Researcher: The target is an archaeal nicotinate-nucleotide pyrophosphorylase (carboxylating): MLTKELERFIEEDMGSLPYEIVRDINARAAIVAKEDGVLSGMAEALQVFRYFSVEARALREDGQEIHSGDIVLDAEGSAGGILMAERLALNFLGRMSGIATLTAQCMKKAGKVIIAGTRKTTPGFRKFEKKAIIAGGGDPHRYSLTDAVMVKDNHIALRGLENAVKNAKKAGFTRKVEVEVESAEDALLASELGADIVMFDNMTPAEIARCISAVRKRYPHVIIEASGGITPENLSEYAAAGVDVISMGALTRDARWLDFSLEVTVLTGRG

The starting binder is a nanobody: DVQLQASGGGSVQAGGSLRLSCVASQNNAFRFQSGWYRQVPGSQRERVALIGYEDTLYAGSVEGRFTISRDNAKNSIYLQMNNLKPEDSAVYYCRARFRGLYWGQGTQVTVSS

Backbone model:
Amino acid sequence: MLTKELERFIEEDMGSLPYEIVRDINARAAIVAKEDGVLSGMAEALQVFRYFSVEARALREDGQEIHSGDIVLDAEGSAGGILMAERLALNFLGRMSGIATLTAQCMKKAGKVIIAGTRKTTPGFRKFEKKAIIAGGGDPHRYSLTDAVMVKDNHIALRGLENAVKNAKKAGFTRKVEVEVESAEDALLASELGADIVMFDNMTPAEIARCISAVRKRYPHVIIEASGGITPENLSEYAAAGVDVISMGALTRDARWLDFSLEVTVLTGRG
Amino acid sequence: DVQLQASGGGSVQAGGSLRLSCVASQNNAFRFQSGWYRQVPGSQRERVALIGYEDTLYAGSVEGRFTISRDNAKNSIYLQMNNLKPEDSAVYYCRARFRGLYWGQGTQVTVSS
């Protein structure tokens, strides 16, 4: 499954480029981390090299901490194959490691609270962005609409909280029900009606903290999530409010690419 | 407090198989990212396999040989370990993240050549 998705990206990157520009020359290559972070995208990079019949070996694993100057992958094969693999392999590593690194940084600030992704992902790249969150120690949480039945503000406004939750329970009788709320009263009612997750949307840490104790006291198994407007700079305050999960669109929206380079050495027949 | 009970370790010849199990004392313990780690005496604990919602992440040294799975009804995670090698010998620890980070007590895996 993953291999077929990678083929689409390879076809995009190759276009009509004649891959024979430097064929028949043997070479070695090394991919070097240019900054510190957490590695992600190595499995994808290895598959890209394999597609071009280049032997490649991971020297660091996905989820591992890496440092500037680390060699994370070495490769040997035709220079043409290496050069055709280069950009896409670096793009997977750079993008995914950037997300993994930001996730790991947020996890350190969050302490016991789980940092989770959202559905705010790059179209067509969600699977890889969610893998990167996992590599960084976060949770992919909501991959698609089918992962949990979500009761949002507009459903509540249209039908009232009780009817909205009842309808969600009918539609999702084997699935978790998550309810977006803006008050302690609604959080308690949603919990009473059987919500599995209560999400405080776009509320301050102080507002959330006042709501949490009531929910925990009466419905200790309900998972409490905070979302909306949460950034690496303010997440510690939300974690201190006592939530179980912080979901952040910033992990995929605001992560900068981690810098990697590929360095090539041509292999000669001279002894 | 969440308590994790790991089991299923033992001694096996190279090429053999083992299945590790980990049972949690509380619901939702394995709802979020959970997994298996291993440690050889004198070394740091290393990540072996993680399971998120439906996505998995494996250490390169075990990919294709090990499979992590979860059974929410039994409040458990498992590690199926096939084609075992002597370098897989370690104490294996399960981990859960639910209102804290919790570790099982470990289960010894010994693979002889």
């Amino acid at each position: 499954m993953l291999t077929k998705e990678l083929e689409r990206f390879i076809e995009e990157d190759m276009g009509s480029l004649p891959y024979e520009i430097v064929r028949d020359i043997n070479a070695r290559a090394a991919i070097v981390a240019k900054e510190d972070g957490v590695l992600s995208g190595m499995a994808e990079a290895l598959q890209v090299f394999r597609y071009f019949s280049v032997e490649a070996r991971a020297l660091r694993e996905d989820g591992q901490e890496i440092h500037s100057g680390d060699i994370v992958l070495d490769a040997e094969g035709s220079a043409g194959g290496i050069l055709m693999a280069e950009r896409l392999a670096l793009n997977f590593l750079g993008r995914m490691s950037g997300i993994a690194t930001l996730t790991a940084q947020c996890m350190k600030k969050a302490g016991k609270v789980i940092i989770a992704g959202t559905r705010k992902t790059t179209p067509g790249f969600r699977k890889f962005e969610k893998k990167a969150i996992i590599a960084g120690g976060g949770d992919p949480h909501r991959y698609s609409l089918t992962d949990a039945v979500m009761v949002k503000d507009n459903h509540i406004a249209l039908r009232g909280l009780e009817n909205a939750v009842k309808n969600a329970k009918k539609a999702g009788f084997t699935r978790k029900v998550e309810v977006e709320v803006e008050s302690a009263e609604d959080a308690l009612l949603a919990s009473e009606l059987g919500a599995d997750i209560v999400m405080f949307d776009n509320m301050t840490p102080a507002e959330i903290a006042r709501c949490i104790s009531a929910v925990r006291k009466r419905y200790p198994h309900v998972i409490i999530e905070a979302s909306g407007g949460i950034t690496p700079e303010n997440l510690s305050e939300y974690a201190a409010a006592g939530v179980d999960v912080i979901s952040m669109g910033a992990l995929t929206r605001d992560a900068r690419w981690l810098d990697f380079s590929l360095e090539v050495t041509v292999l000669t027949g001279r002894g | 407090d969440v308590q994790l009970q790991a089991s299923g370790g033992g001694s096996v010849q190279a090429g053999g198989s083992l299945r590790l199990s980990c049972v949690a004392s509380q619901n939702n313990a394995f709802r979020f990212q959970s997994g298996w780690y291993r440690q050889v005496p004198g070394s740091q604990r290393e990540r072996v396999a993680l399971i998120g919602y439906e996505d998995t992440l494996y250490a390169g040294s075990v990919e294709g040989r090990f499979t992590i799975s979860r059974d929410n009804a039994k409040n458990s995670i498992y590690l199926q370990m096939n084609n075992l090698k002597p370098e897989d010998s370690a104490v294996y620890y399960c981990r859960a993240r639910f209102r804290g980070l919790y570790w099982g007590q470990g289960t010894q895996v010994t693979v002889s050549s």

Where does it sit?

Modeller: Its CDR1 and CDR3 loops cover a hydrophobic patch around target Ile114 and Ile223, while CDR2 lies against target Ile134 and Asp147. Numbering is sequential along each chain, not an antibody scheme. All structures and binding effects here are computed, not measured.

Researcher: Each step mutates the best design so far, the parent. Does R99K improve or worsen binding?

Modeller: It greatly worsens predicted binding. Arg99 in CDR3 forms a salt bridge with target Asp244 and hydrogen bonds to the target backbone at Pro220 and Val222. The lysine variant has no reliable pose. Lysine keeps the charge but probably cannot bridge these partners as arginine's forked tip does. Arg99 stays.

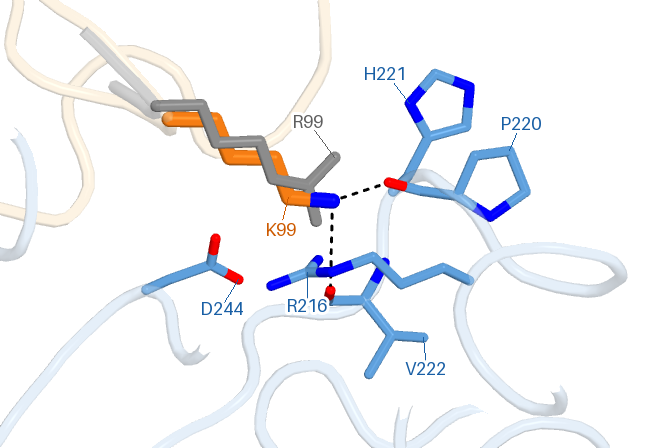
R99K, with the old side chain gray, the new one orange, and target residues including Pro220, Val222 and Asp244 blue. Throughout, dashed lines are the polar contacts of just the one model drawn; the text follows the consensus of the predictions, so the two can differ.

Researcher: Is F32A favourable or unfavourable?

Modeller: Unfavourable, in the model. Phe32 in CDR1 nestles among target Ile114, Asp139, Ile223 and Val245, whereas alanine only grazes Ile114. Binder Arg31 gains a salt bridge to target Asp196, but binder Gln33 loses hydrogen bonds, suggesting the ring also steadies the loop. The parent stands.

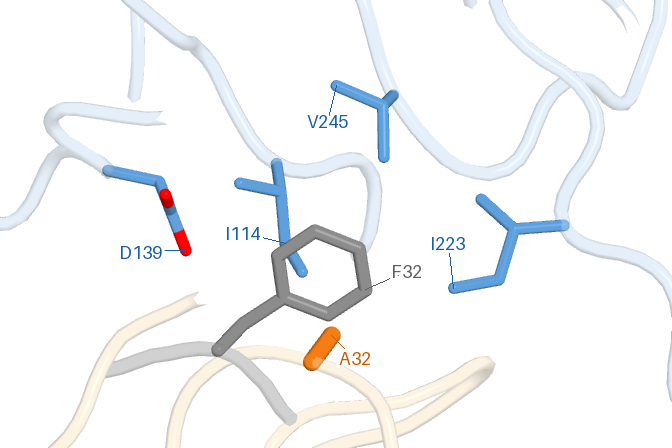
F32A beside target Ile114, Asp139, Ile223 and Val245.

Researcher: Is the version with Q33E and Y53F a better binder than the parent?

Modeller: No, it is predicted to be far poorer and is dropped. Gln33 in CDR1 hydrogen bonds to the target backbone at Ile134 and Gly138, as Tyr53 in CDR2 does at Asp147. The variant cannot be placed with confidence. Both mutations remove hydrogen-bond donors, so either could be responsible.

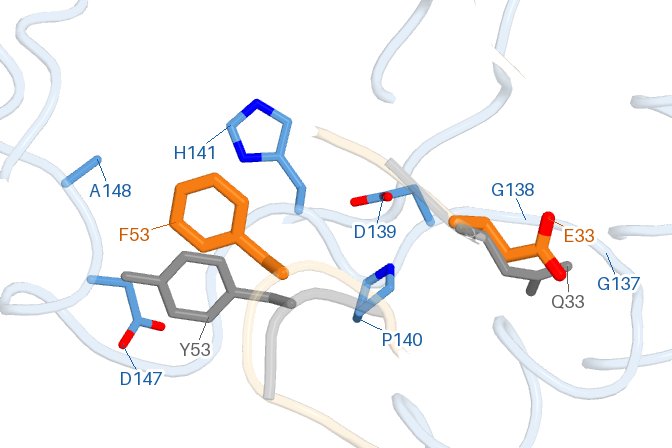
Q33E and Y53F, with target Gly138, Asp139 and Asp147.

Researcher: Is the variant with N28S and G100A a stronger binder?

Modeller: No, it is expected to be much weaker. Asn28 in CDR1 hydrogen bonds to the backbone of target His221, and Gly100 in CDR3 brushes target Lys112. No dependable pose emerges after the change. Serine may be too short, or alanine may crowd the loop, but the effects cannot be separated. Neither is kept.

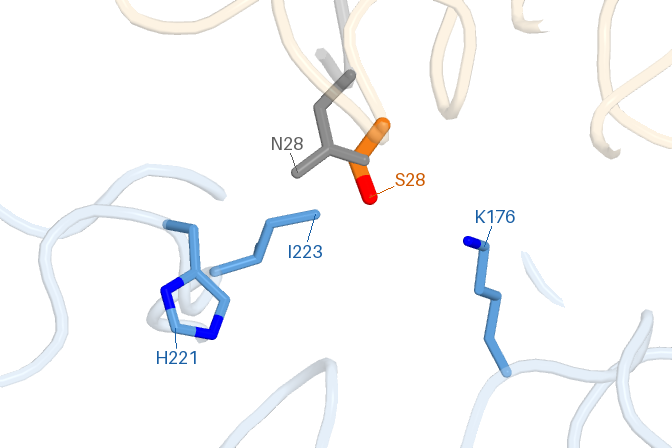
N28S near target Lys176, His221 and Ile223.

Researcher: Can you tell me whether F32N improves or worsens binding?

Modeller: It sharply worsens modelled binding. The ring's packing around target Ile114, Ile223 and Val245 gives way to an uncertain pose. A small polar amide probably suits this greasy patch even less than alanine, since it must shed water for little return. Phe32 remains.

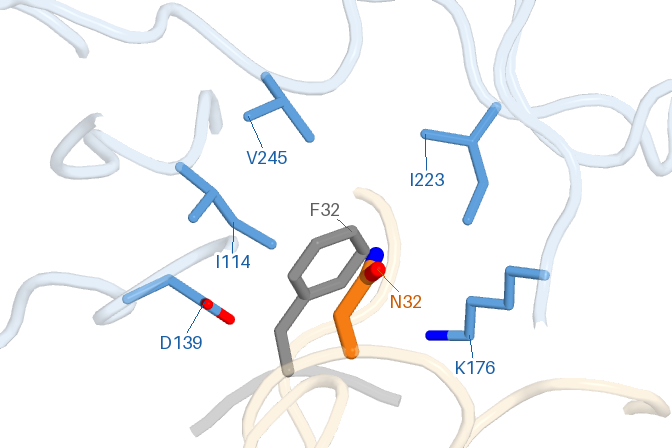
F32N with target Ile114, Asp139, Ile223 and Val245.

Researcher: State whether F32Y is favourable or unfavourable.

Modeller: Neither; the prediction looks neutral. Tyrosine rests against target Ile114, Asp139, Ile223 and Val245 just as phenylalanine does. The aromatic ring seems to be what matters, with no evident benefit from the hydroxyl, and the parent is retained.

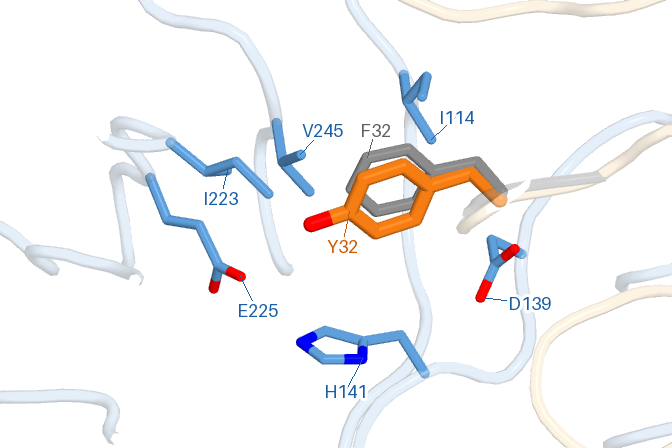
F32Y among target Ile114, Asp139, His141, Ile223, Glu225 and Val245.

Researcher: Does R97F make a better binder than the parent?

Modeller: Yes, it is predicted to be better. Arg97 in CDR3 lies against target Met107 and Ile114 without a salt bridge. Phenylalanine keeps those contacts and adds target Lys112 and Val113, while binder Gly100 gains a backbone-to-backbone hydrogen bond with Lys112. A ring plausibly fits this largely nonpolar surface better than a charged group. R97F joins the parent.

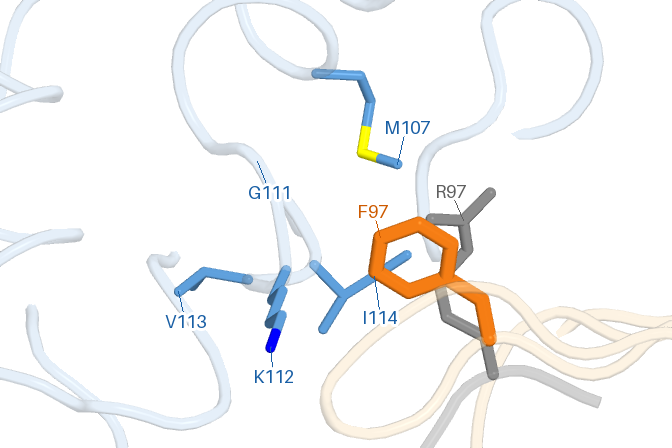
R97F beside target Met107, Lys112, Val113 and Ile114.

Researcher: Is the variant with Y53R and F97Y stronger?

Modeller: No, its computed binding is far weaker. In the parent, Tyr53 contacts target His141, Asp147 and Lys176, and Phe97 covers the surface by target Met107. The variant has no trustworthy placement. Arginine near Lys176, or a hydroxyl on that nonpolar surface, could be the cause. Both mutations are discarded.

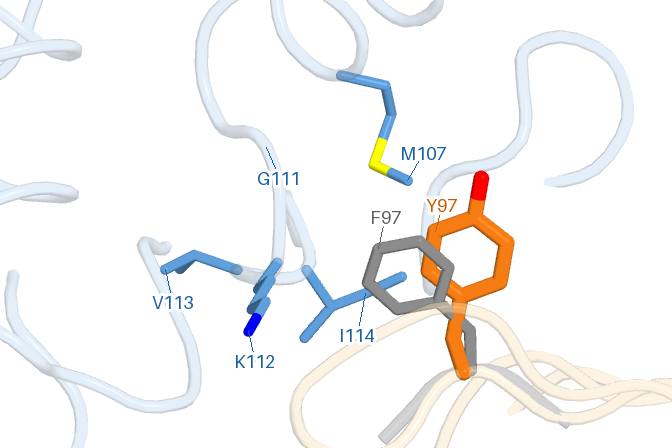
F97Y, laid onto the parent's pose, with target Met107, Lys112, Val113 and Ile114.

Researcher: Do Q33H and Y53N together improve or worsen binding?

Modeller: They worsen it greatly, by prediction. Histidine may not reproduce binder Gln33's hydrogen bonds to the target backbone, and asparagine may fit poorly where Tyr53 meets target His141 and Asp147. The new pose is uncertain and neither mutation is isolated, so the cause stays open. The parent is unchanged.

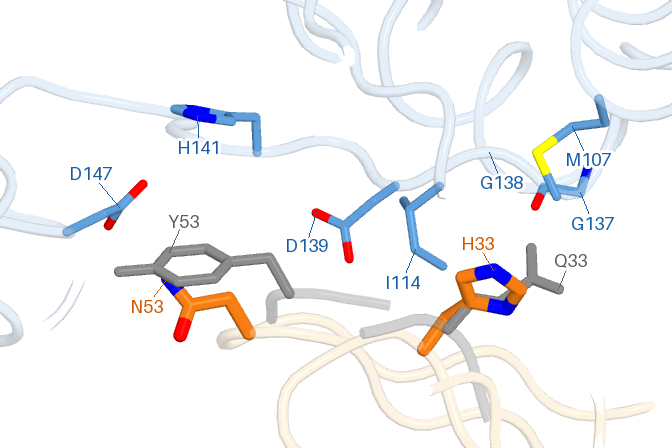
Q33H and Y53N near target Gly137, Gly138, Asp139, His141 and Asp147.

Researcher: Is F97Q favourable or unfavourable?

Modeller: Unfavourable for predicted binding. Glutamine only skims target Met107 and Ile114, and binder Gly100 loses its hydrogen bond to target Lys112, although binder Arg99 gains one to target Val222. This supports a role for hydrophobic packing at position 97, so phenylalanine stays.

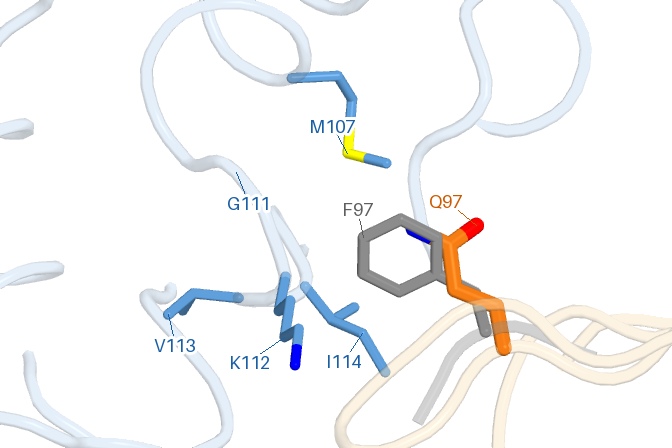
F97Q with target Met107, Lys112, Val113 and Ile114.

Researcher: Is the Y53K version better than the parent?

Modeller: No, it is modelled as a far poorer binder. Tyrosine's contacts with target His141, Asp147 and Lys176 give way to no reliable pose. Despite the acidic Asp147, a long positive side chain may be repelled by target Lys176 and nearby Arg142. The mutation is dropped.

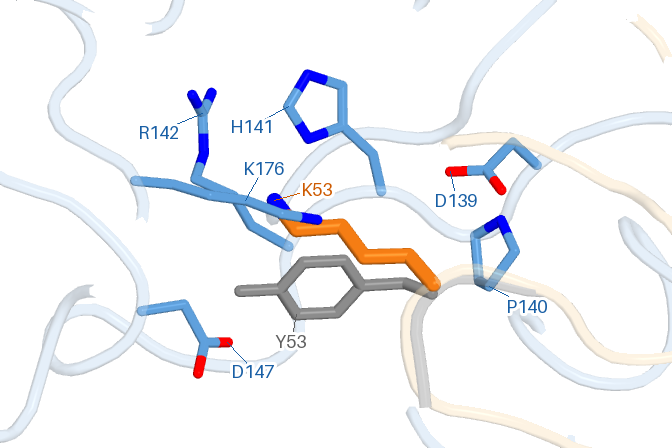
Y53K, laid onto the parent's pose, with target His141, Arg142, Asp147 and Lys176.

Researcher: Is the R31N variant a stronger binder?

Modeller: No, it is predicted to be weaker. Arg31 in CDR1 leans on target Ile223, with its charge close to the positive target Lys176. Asparagine hydrogen bonds to Lys176 but gives up Ile223, and contacts with target Asp62 and Ala135 disappear elsewhere. Relieving the repulsion apparently does not repay the lost packing. The parent stands.

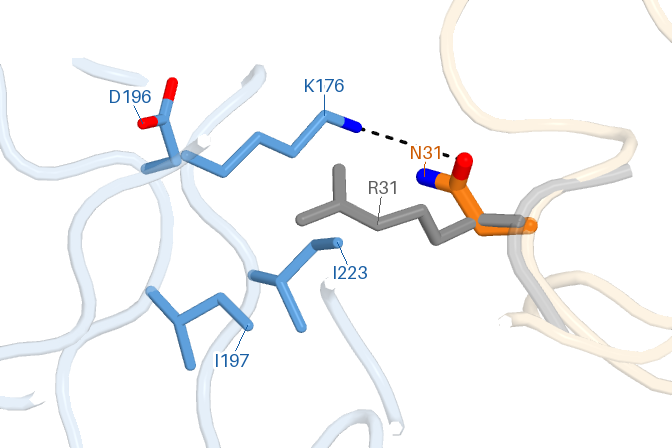
R31N near target Lys176, Asp196, Ile197 and Ile223.

Researcher: Does R31F improve or worsen binding?

Modeller: It improves computed binding. Phenylalanine keeps the contact with target Ile223 and also lies against Ile197 and Lys176. Like asparagine it removes the charge repulsion, but it extends the packing, which probably explains the difference. R31F is carried forward.

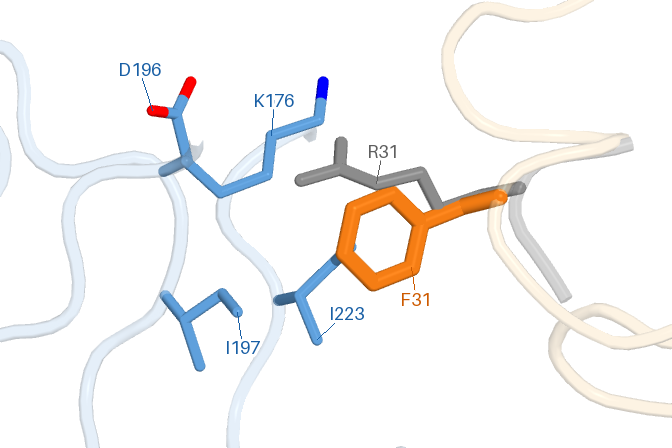
R31F near target Lys176, Asp196, Ile197 and Ile223.

Researcher: State whether D55V is favourable or unfavourable.

Modeller: Favourable, in the prediction. Asp55 in CDR2 touches target Ile134 and forms no salt bridge. Valine packs against target Lys130, Lys131 and Pro140, plausibly using the proline ring and the lysines' hydrocarbon stems. A like-charge approach between binder Glu54 and target Asp147 also disappears. D55V enters the parent.

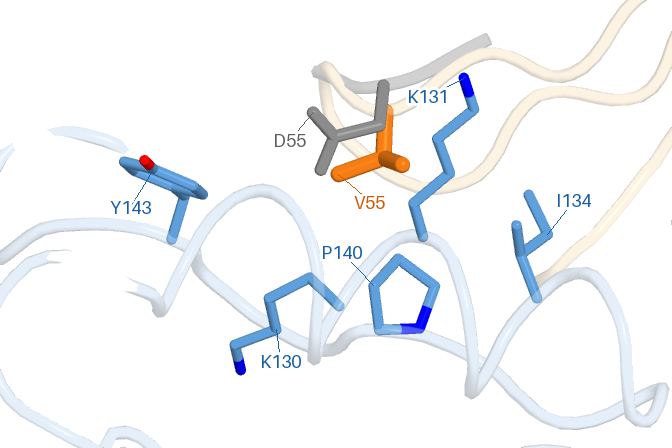
D55V among target Lys130, Lys131, Ile134, Pro140 and Tyr143.

Researcher: Is the version with N27R and Y53G better than the parent?

Modeller: Yes, it is expected to bind better, and both mutations are kept. Asn27 in CDR1 has no steady partner, whereas arginine rests on target His221. Glycine gives up Tyr53's contacts with target Asp139, His141, Arg142 and Asp147 and just grazes Pro140, while binder Val55 now reaches target Tyr143. Removing the ring may let CDR2 settle differently, but neither mutation can be credited alone.

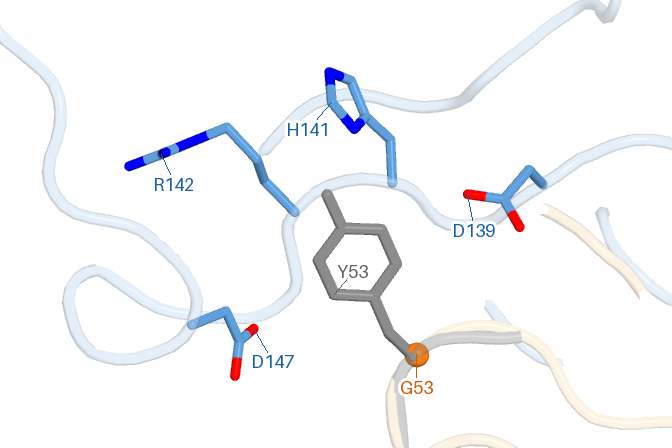
Y53G with target Asp139, His141, Arg142 and Asp147.

Researcher: Which design is best overall?

Modeller: The one carrying N27R, R31F, Y53G, D55V and R97F. It has a confidently modelled interface and is predicted to bind far better than the start: DVQLQASGGGSVQAGGSLRLSCVASQRNAFFFQSGWYRQVPGSQRERVALIGGEVTLYAGSVEGRFTISRDNAKNSIYLQMNNLKPEDSAVYYCRAFFRGLYWGQGTQVTVSS

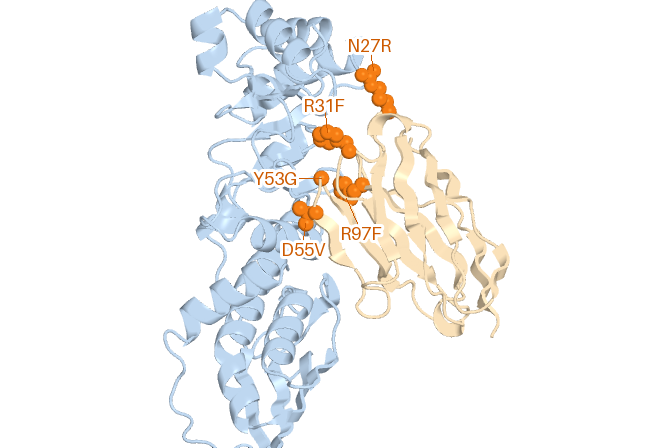
The final complex, with the target pale blue, the binder pale orange and side chains that differ from the start as orange spheres.

Researcher: What does this target want from a binder?

Modeller: The predictions favour aromatic rings on its hydrophobic surface: binder Phe31 against target Ile197 and Ile223, phenylalanine or tyrosine at 32 against target Ile114 and Val245, and Phe97 against target Met107. In CDR2 they prefer nonpolar valine to aspartate at 55.

They also favour keeping binder Arg99, which engages target Asp244 and the nearby backbone. Binder Asn28, Gln33 and Gly100 make hydrogen bonds that look worth preserving, though they change only in paired mutations. Likewise, Arg27 and Gly53 are supported only together.

The models argue against alanine or asparagine at 32, asparagine at 31, glutamine at 97, and lysine at 53 or 99. Position 53 appears able to do without its ring, so the likelier hazard there is positive charge beside target Arg142 and Lys176.